# Reading a nanobody interface on a GIY-YIG domain protein

The surface covered by this nanobody combined strands, neighbouring loops and part of a helix, with exposed hydrophobic side chains lying among basic ones. It belonged to the target, a GIY-YIG domain-containing protein from Candidatus Nitrosotenuis uzonensis (the sequence may be a single domain of it). All complexes here were modelled, so structures and binding outcomes alike are predictions, not measurements.

Target: MSTELAWSDWLDFSQEQISMVPESSGVYMMHAAMKILYIGGSSNIKGSVSELASKECTCNAKRFKYAKTADYKQEAGRLIQEYKQKHGGSMPICM

Starting nanobody: QVQLQESGGGLVQAGGSLRLSCAASGYSITFFYMGWYRQAPGKEREFVAAIIWDGSTDYADSVKGRFTISRDNAKNTVYLQMNSLKPEDTAVYYCAAFDLRHGFGIYWGQGTQVTVSS

In silico complex, binder last:
Amino acid sequence: MSTELAWSDWLDFSQEQISMVPESSGVYMMHAAMKILYIGGSSNIKGSVSELASKECTCNAKRFKYAKTADYKQEAGRLIQEYKQKHGGSMPICM
Amino acid sequence: QVQLQESGGGLVQAGGSLRLSCAASGYSITFFYMGWYRQAPGKEREFVAAIIWDGSTDYADSVKGRFTISRDNAKNTVYLQMNSLKPEDTAVYYCAAFDLRHGFGIYWGQGTQVTVSS
Repeated sequence: MSTELAWSDWLDFSQEQISMVPESSGVYMMHAAMKILYIGGSSNIKGSVSELASKECTCNAKRFKYAKTADYKQEAGRLIQEYKQKHGGSMPICM
Repeated sequence: QVQLQESGGGLVQAGGSLRLSCAASGYSITFFYMGWYRQAPGKEREFVAAIIWDGSTDYADSVKGRFTISRDNAKNTVYLQMNSLKPEDTAVYYCAAFDLRHGFGIYWGQGTQVTVSS
């Protein structure tokens, strides 16, 4: 059974690109310095990504991507677990 | 699996230059973000520079303006040109490949020593 998310391209973490993010539910992630900073899901992707742009740690992101999904809690959990499996159980640095 | 081999390290006087190379094998680097970290004795490994597939670059503040990262996708190789070297640049330099498309994997080279004398 496939649960593959339909990811956007990696987008510049800029006001312009964030303004184009849909207000739907889904998952998102962002990176800088060769590492994932944050992996999340919410009922409003645009709102969540906008908020993270002003937060101390995540404001340093260079790029982000998102995928719309109704199953954002389950999908975010799966992505975080996959990250942890590859990084010795550690969370992304901004989480 | 990706294998990374660094070269070009050595001893250089302050103000000098070195060029590091990182040859990748095992897979194409087309889906990896490539870069360099360094580790001085008694310190944690720190980010130096990265280049992503579209050519965009990112640098640590401490090396900005002095170091330049580049790559040659046909040779599966990444370069770090280090100019205006300072004693505080002394470290083991590690090539890294970060897979942002699948599985969040990161691969490390064995490291090459860079020593900058005053």

Numbering is sequential along each chain, without an antibody scheme. Residues belong to the nanobody unless labelled as the target's. Each design was built on, and compared with, the best so far, called the incumbent.

## Design 1: D58Y

D58Y, in CDR2, was far inferior to the starting nanobody by the score. D58 had rested against target K62, on a basic patch that included R63. Tyrosine removed a complementary charge and added bulk, either of which may have hurt. The variant could not be placed reliably on the target, so its contacts offered no explanation.

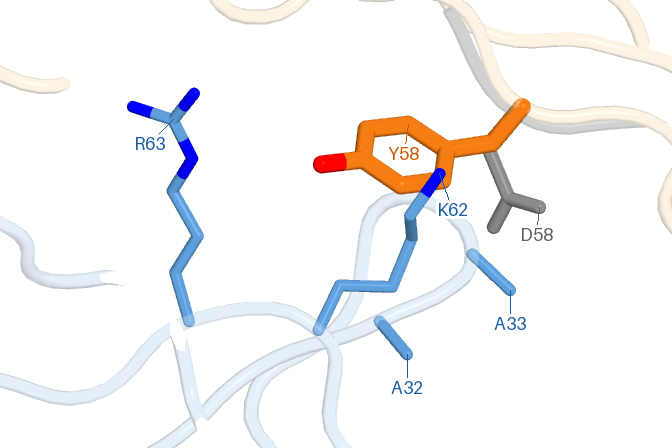
D58Y laid onto the earlier pose near target K62 and R63, with the old side chain gray, the new one orange and target residues blue. Only one of the repeated predictions is pictured each time, with dashes for its possible hydrogen bonds; the text follows the consensus of the predictions, so the two can differ.

## Design 2: Y33E

The CDR1 substitution Y33E was superior by the score and became the incumbent. Tyrosine had simply leaned on target H31. Glutamate hydrogen-bonded to that histidine and to the backbone of target M34, and also lay against M34. A hydrogen-bond acceptor apparently suited this spot better than a ring, even though Y37 lost its bond to the target A33 backbone and F98 lost contact with target K35.

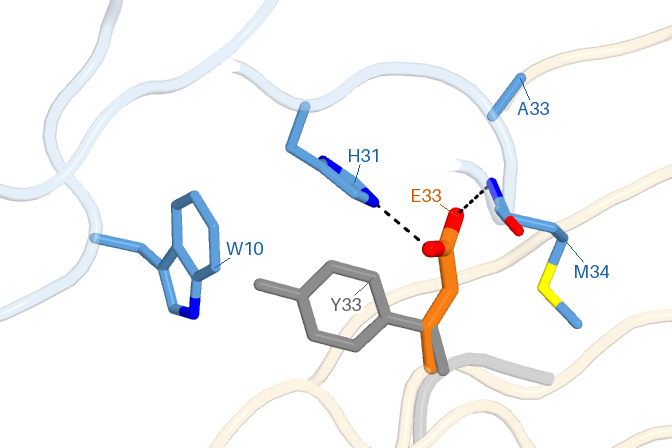
Y33E with target W10, H31, A33 and M34.

## Design 3: S56R and G103D

Together, S56R in CDR2 and G103D in CDR3 scored as superior, and both were kept. S56 had only grazed target R63. The longer arginine reached a target loop, forming a salt bridge with D12 and a hydrogen bond to the W10 backbone, while lying against R63 despite their like charges. G103 had skimmed target E82 and K86, whereas aspartate settled against K86 and hydrogen-bonded through its backbone to target H87.

Elsewhere, D58 switched its salt bridge from target K62 to R63, Y37 regained its hydrogen bond, and E33 lost its bond to the target M34 backbone. Either substitution could have supplied the gain.

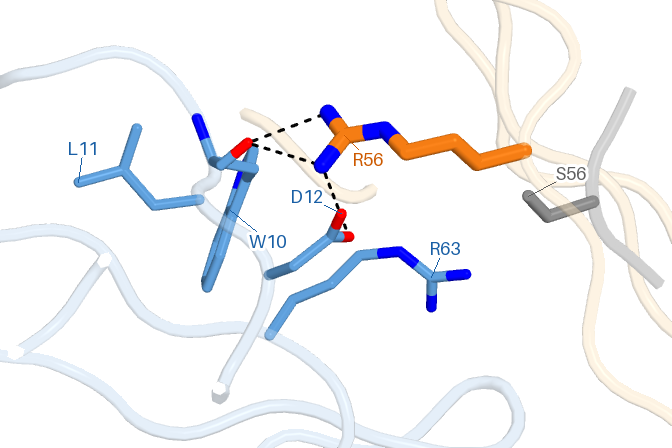
S56R with target W10, L11, D12 and R63.

## Design 4: F98L and I106T

The CDR3 pair F98L and I106T was inferior by the score. F98 had covered target M34 and K35, but leucine reached only M34. Threonine at 106 scarcely met that methionine, which isoleucine had pressed against. Both substitutions thinned the hydrophobic cover there, a plausible cause of the decline.

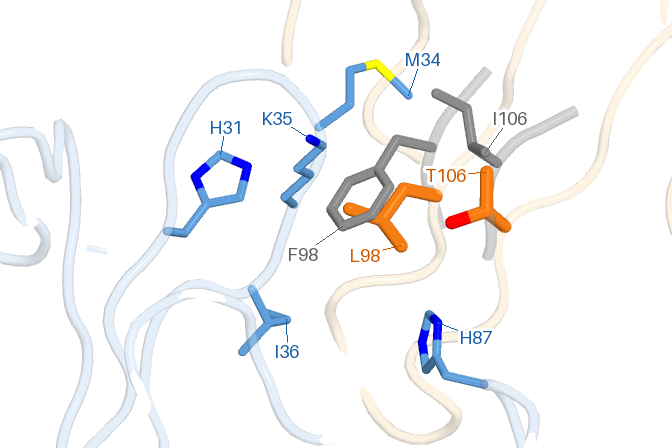
F98L and I106T near target M34, K35 and I36.

## Design 5: F98L

On its own, F98L scored as far inferior to the incumbent. Leucine again held target M34 and let go of K35. L100 also came away from target H31, and D103 from target K86, suggesting that the ring helped position the rest of CDR3. The contacts did not establish why the drop was smaller alongside I106T.

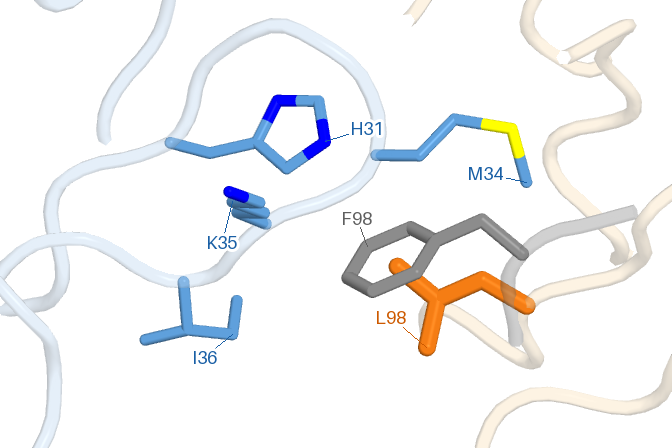
F98L beside target H31, M34, K35 and I36.

## Design 6: F31I and G105Q

Combining F31I in CDR1 with G105Q in CDR3 gave a superior score and a new incumbent. Neither residue at position 31 made lasting contact with the target. G105 had only brushed target H87, while glutamine lay against it and hydrogen-bonded to the backbone of target K86. That made G105Q the likelier contributor, although it was not tested alone and F31I could have acted indirectly.

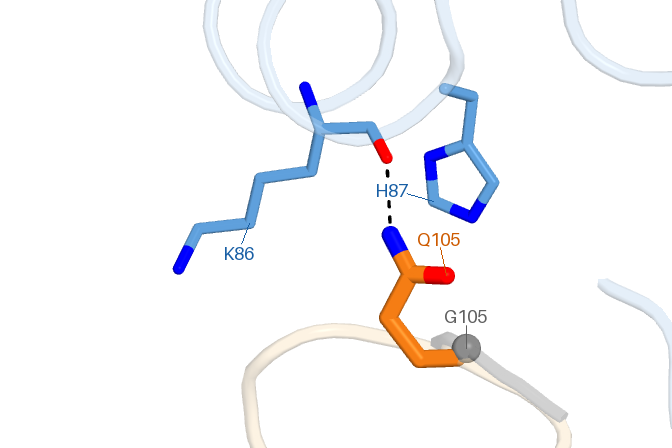
G105Q with target K86 and H87.

## Design 7: G35V and F104Y

G35V in CDR1 plus F104Y in CDR3 proved far inferior by the score. Tyrosine retained the phenylalanine's contacts with target M29, I36, Y83 and H87, and added a hydrogen bond to target K65. Valine pressed on target M34, which glycine had hardly reached, and W108 joined it there.

However, E33 and F47 lost their packing on target M34, and Y37 lost its hydrogen bond. Valine may have crowded an already fitted site, or the tyrosine hydroxyl may have been awkward among hydrophobic neighbours. The pairing left this unresolved.

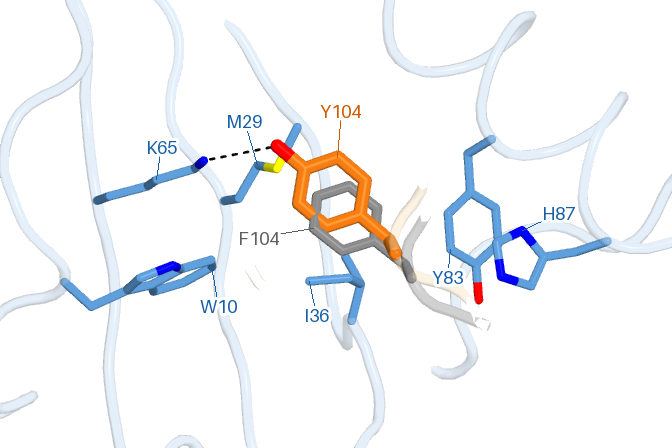
F104Y among target M29, I36, K65, Y83 and H87.

## Design 8: L100Y and D103E

The score judged L100Y with D103E, both in CDR3, inferior to the incumbent. Tyrosine kept the backbone hydrogen bond to target W10 but gave up leucine's packing against target W10 and H31. Glutamate stayed against target K86 and added a salt bridge to it. Exposed salt bridges often contribute little because water competes for the charges, so the lost packing may have mattered more.

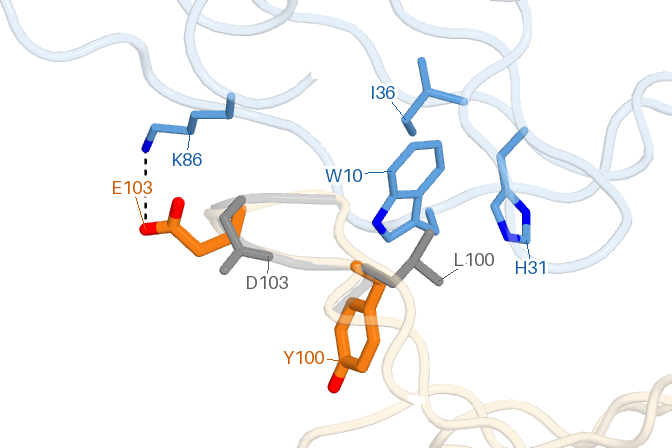
L100Y and D103E with target W10, H31, I36 and K86.

## Design 9: F98L

F98L, now on the incumbent from design 6, was far inferior by the score. Phenylalanine had spanned target M34, K35 and I36, while leucine touched just M34. Hydrogen bonds from L100 to target W10 and from Q105 to target K86 also vanished, again suggesting effects along the loop.

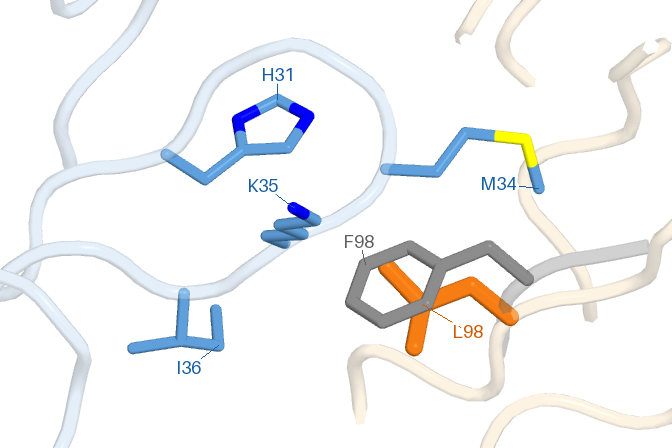
F98L with target H31, M34, K35 and I36.

## Design 10: R101F

The CDR3 substitution R101F left the score about level, and the incumbent stayed. Arginine had made glancing contact with target K65, and phenylalanine made equally faint contact with target W10. This position seemed too peripheral for charge or aromaticity to matter much.

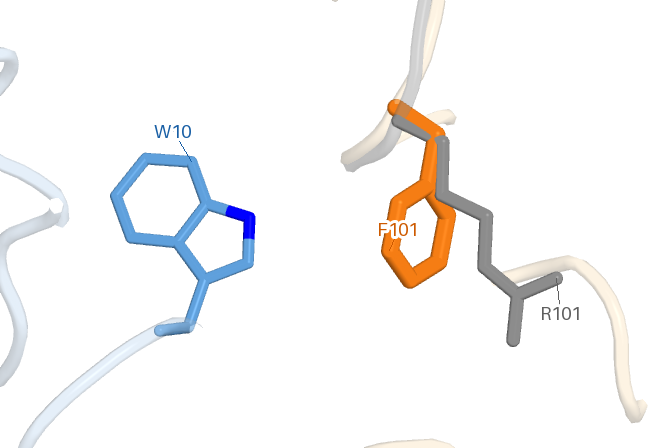
R101F near target W10.

## Design 11: R56S and F98L

Pairing the reversion R56S with F98L produced a far inferior score. Serine lost the salt bridge to target D12 and the bond to the target W10 backbone, and only skirted target R63. Leucine again relinquished target K35 and I36. Since F98L alone had already caused a large drop, this design could not reveal what R56 was worth.

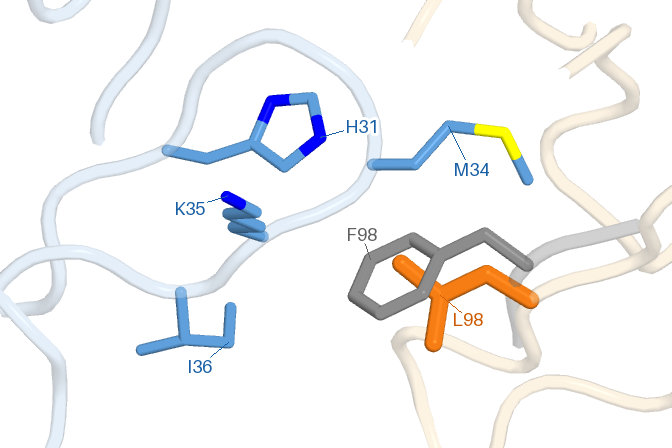
F98L against target H31, M34, K35 and I36.

## Design 12: F98I

With F98I, the design was far inferior by the score. Like leucine, isoleucine kept target M34 but missed K35 and I36. The L100 and Q105 hydrogen bonds disappeared too, although F104 picked up target E82. Hydrophobicity alone seemed insufficient without the reach and flat face of the ring.

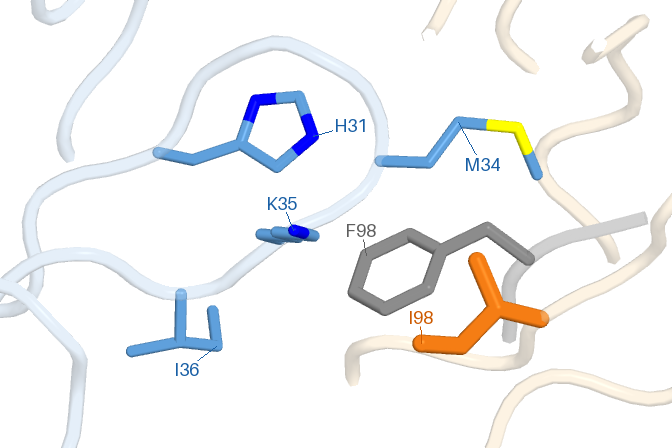
F98I with target H31, M34, K35 and I36.

## Design 13: R101F and F104G

R101F combined with F104G came out far inferior by the score. Position 101 again traded a faint touch on target K65 for one on target W10. Glycine at 104 preserved the backbone bond to target H87 but vacated the hydrophobic patch of target M29, I36 and Y83. W53 also lost contact with target W10. Because R101F alone had been roughly neutral, removing the F104 ring was the probable cause.

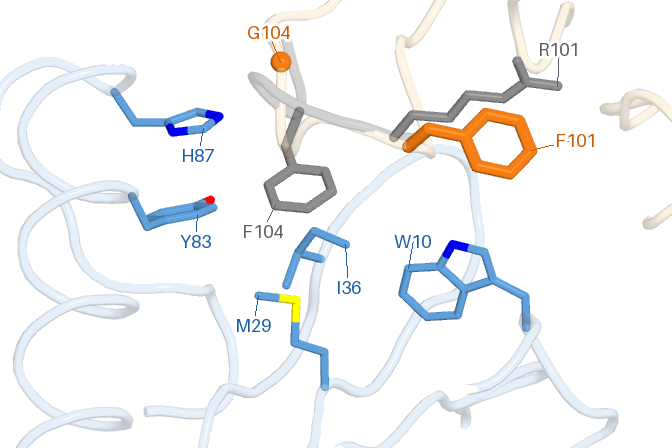
F104G and R101F with target W10, M29, I36, Y83 and H87.

## Design 14: I52T

I52T, in CDR2, scored about the same as the incumbent and was not adopted. Threonine sat against target R63, which isoleucine had only grazed in the incumbent. E33 and D58 gained contact with target A33, while Y37 lost its hydrogen bond and A96 left target M34. These shifts may have cancelled out.

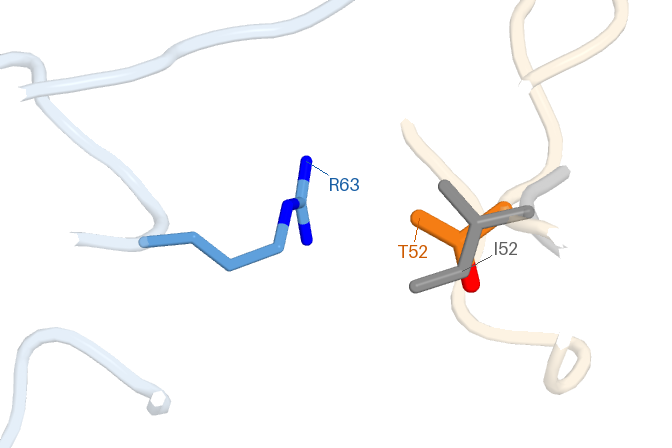
I52T beside target R63.

## Design 15: L100F and Q105E

By the score, the CDR3 substitutions L100F and Q105E were far inferior. Phenylalanine still touched target W10 but lost the backbone bond to it and the contact with target H31. Glutamate stayed against target H87 without bonding to the target K86 backbone, while D103 gained a backbone bond to H87.

Unlike glutamine, a charged glutamate side chain cannot donate a hydrogen bond to a backbone carbonyl. That may have contributed, as may a poor fit for rings at 100, also suggested by design 8. Neither effect was isolated.

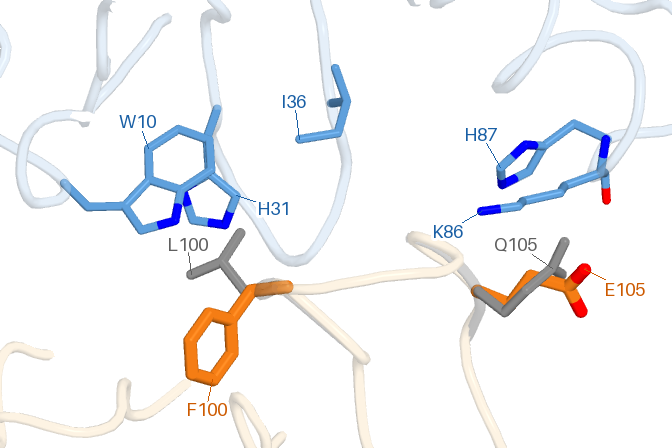
L100F and Q105E with target W10, H31, K86 and H87.

## Design 16: F98L and I106T

Applied to the current incumbent, F98L with I106T was far inferior by the score. Leucine dropped target K35 and I36, threonine withdrew almost entirely from target M34, and Q105 lost its hydrogen bond. The milder decline of design 4 did not recur, leaving little reason to think threonine compensated for the missing ring.

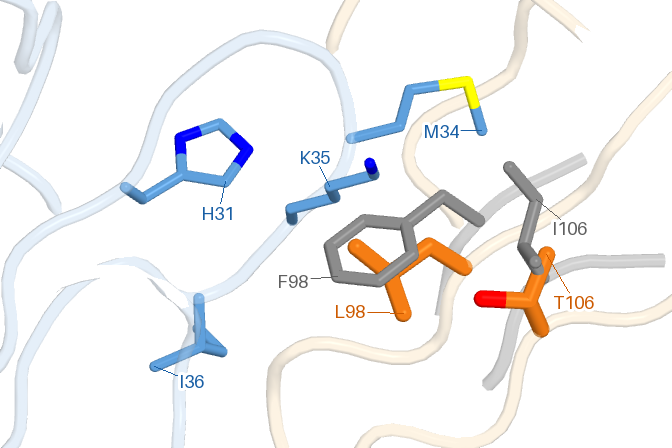
F98L and I106T beside target H31, M34, K35 and I36.

## Design 17: F98N

F98N also yielded a far inferior score. Asparagine hydrogen-bonded to the target M34 backbone but surrendered the packing across target M34, K35 and I36. The L100 and Q105 hydrogen bonds were lost as well. A small polar group apparently replaced the broad ring no better than the aliphatic residues had.

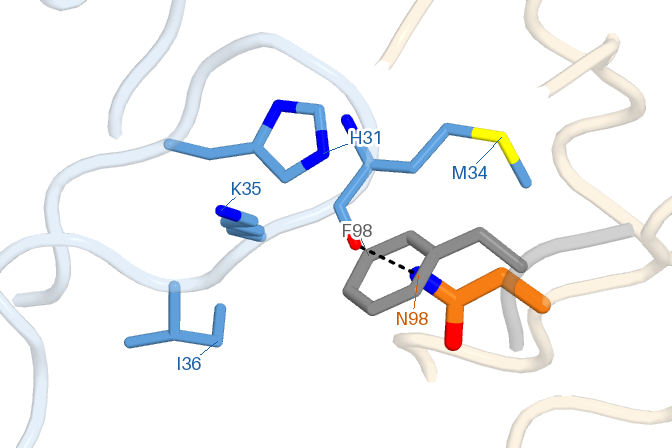
F98N near target H31, M34, K35 and I36.

## Design 18: W53Y

W53Y, in CDR2, was superior by the score and took over as incumbent. Both tryptophan and tyrosine lay against target W10, so the contacts did not explain the gain. The smaller, more polar ring may simply have fitted this loop more comfortably.

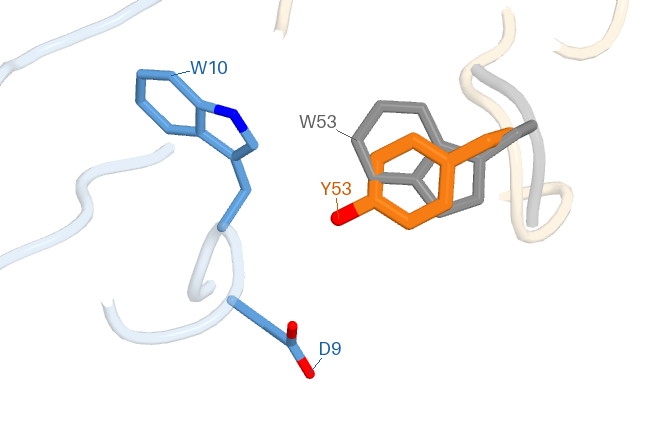
W53Y beside target D9 and W10.

## Design 19: F98L and D103Q

F98L together with D103Q scored as inferior, and the incumbent remained. F98 had bridged target H31, M34, K35 and I36, of which leucine retained only M34. Glutamine at 103 lost the aspartate's contact with target K86 and found no stable partner, and Q105 lost its hydrogen bond. New hydrogen bonds from Y53 to the target W10 backbone and from the L100 backbone to target K65 may have softened the decline.

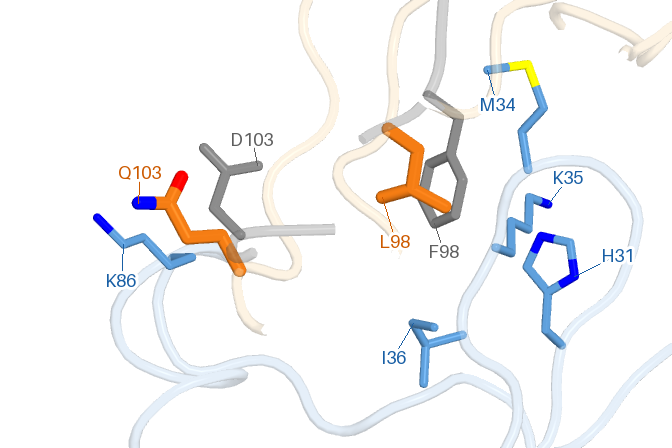
F98L and D103Q with target H31, M34, K35, I36 and K86.

## The final nanobody and what the target wants

Design 18 was the overall best, carrying F31I, Y33E, W53Y, S56R, G103D and G105Q. It was far superior to the start by the score, and its interface was predicted with confidence.

Final nanobody: QVQLQESGGGLVQAGGSLRLSCAASGYSITIFEMGWYRQAPGKEREFVAAIIYDGRTDYADSVKGRFTISRDNAKNTVYLQMNSLKPEDTAVYYCAAFDLRHDFQIYWGQGTQVTVSS

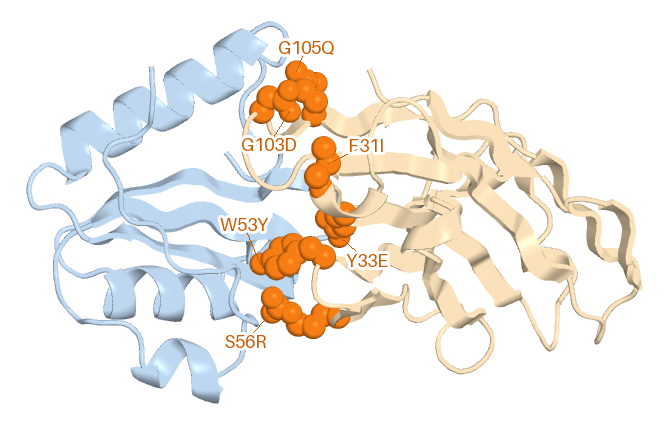
The final complex, with the target pale blue, the binder pale orange and side chains that differ from the start shown as orange spheres.

The predictions favored a hydrophobic centre built on phenylalanines: F98 across target H31 and the M34 to I36 stretch, and F104 against target M29, I36 and Y83. Y37, A50 and A96 surrounded target M34, while L100 fitted against target W10 and H31.

Around that centre, they favored glutamate at 33 to bond with target H31, tyrosine at 53 against target W10, and aspartate at 58 beside target K62 and R63. Arginine at 56 reaching target D12, aspartate at 103 beside target K86, and glutamine at 105 bonding to that lysine's backbone were also favored, though each arrived as part of a pair. Positions 52 and 101 tolerated the replacements tried.

The models argued most clearly against leucine, isoleucine or asparagine at 98, glycine at 104 and tyrosine at 58. On evidence from paired substitutions only, they also discouraged rings at 100, glutamate at 105, and valine at 35 with tyrosine at 104. Adding a polar contact did not rescue predicted binding in any design that gave up the packing of F98 or L100.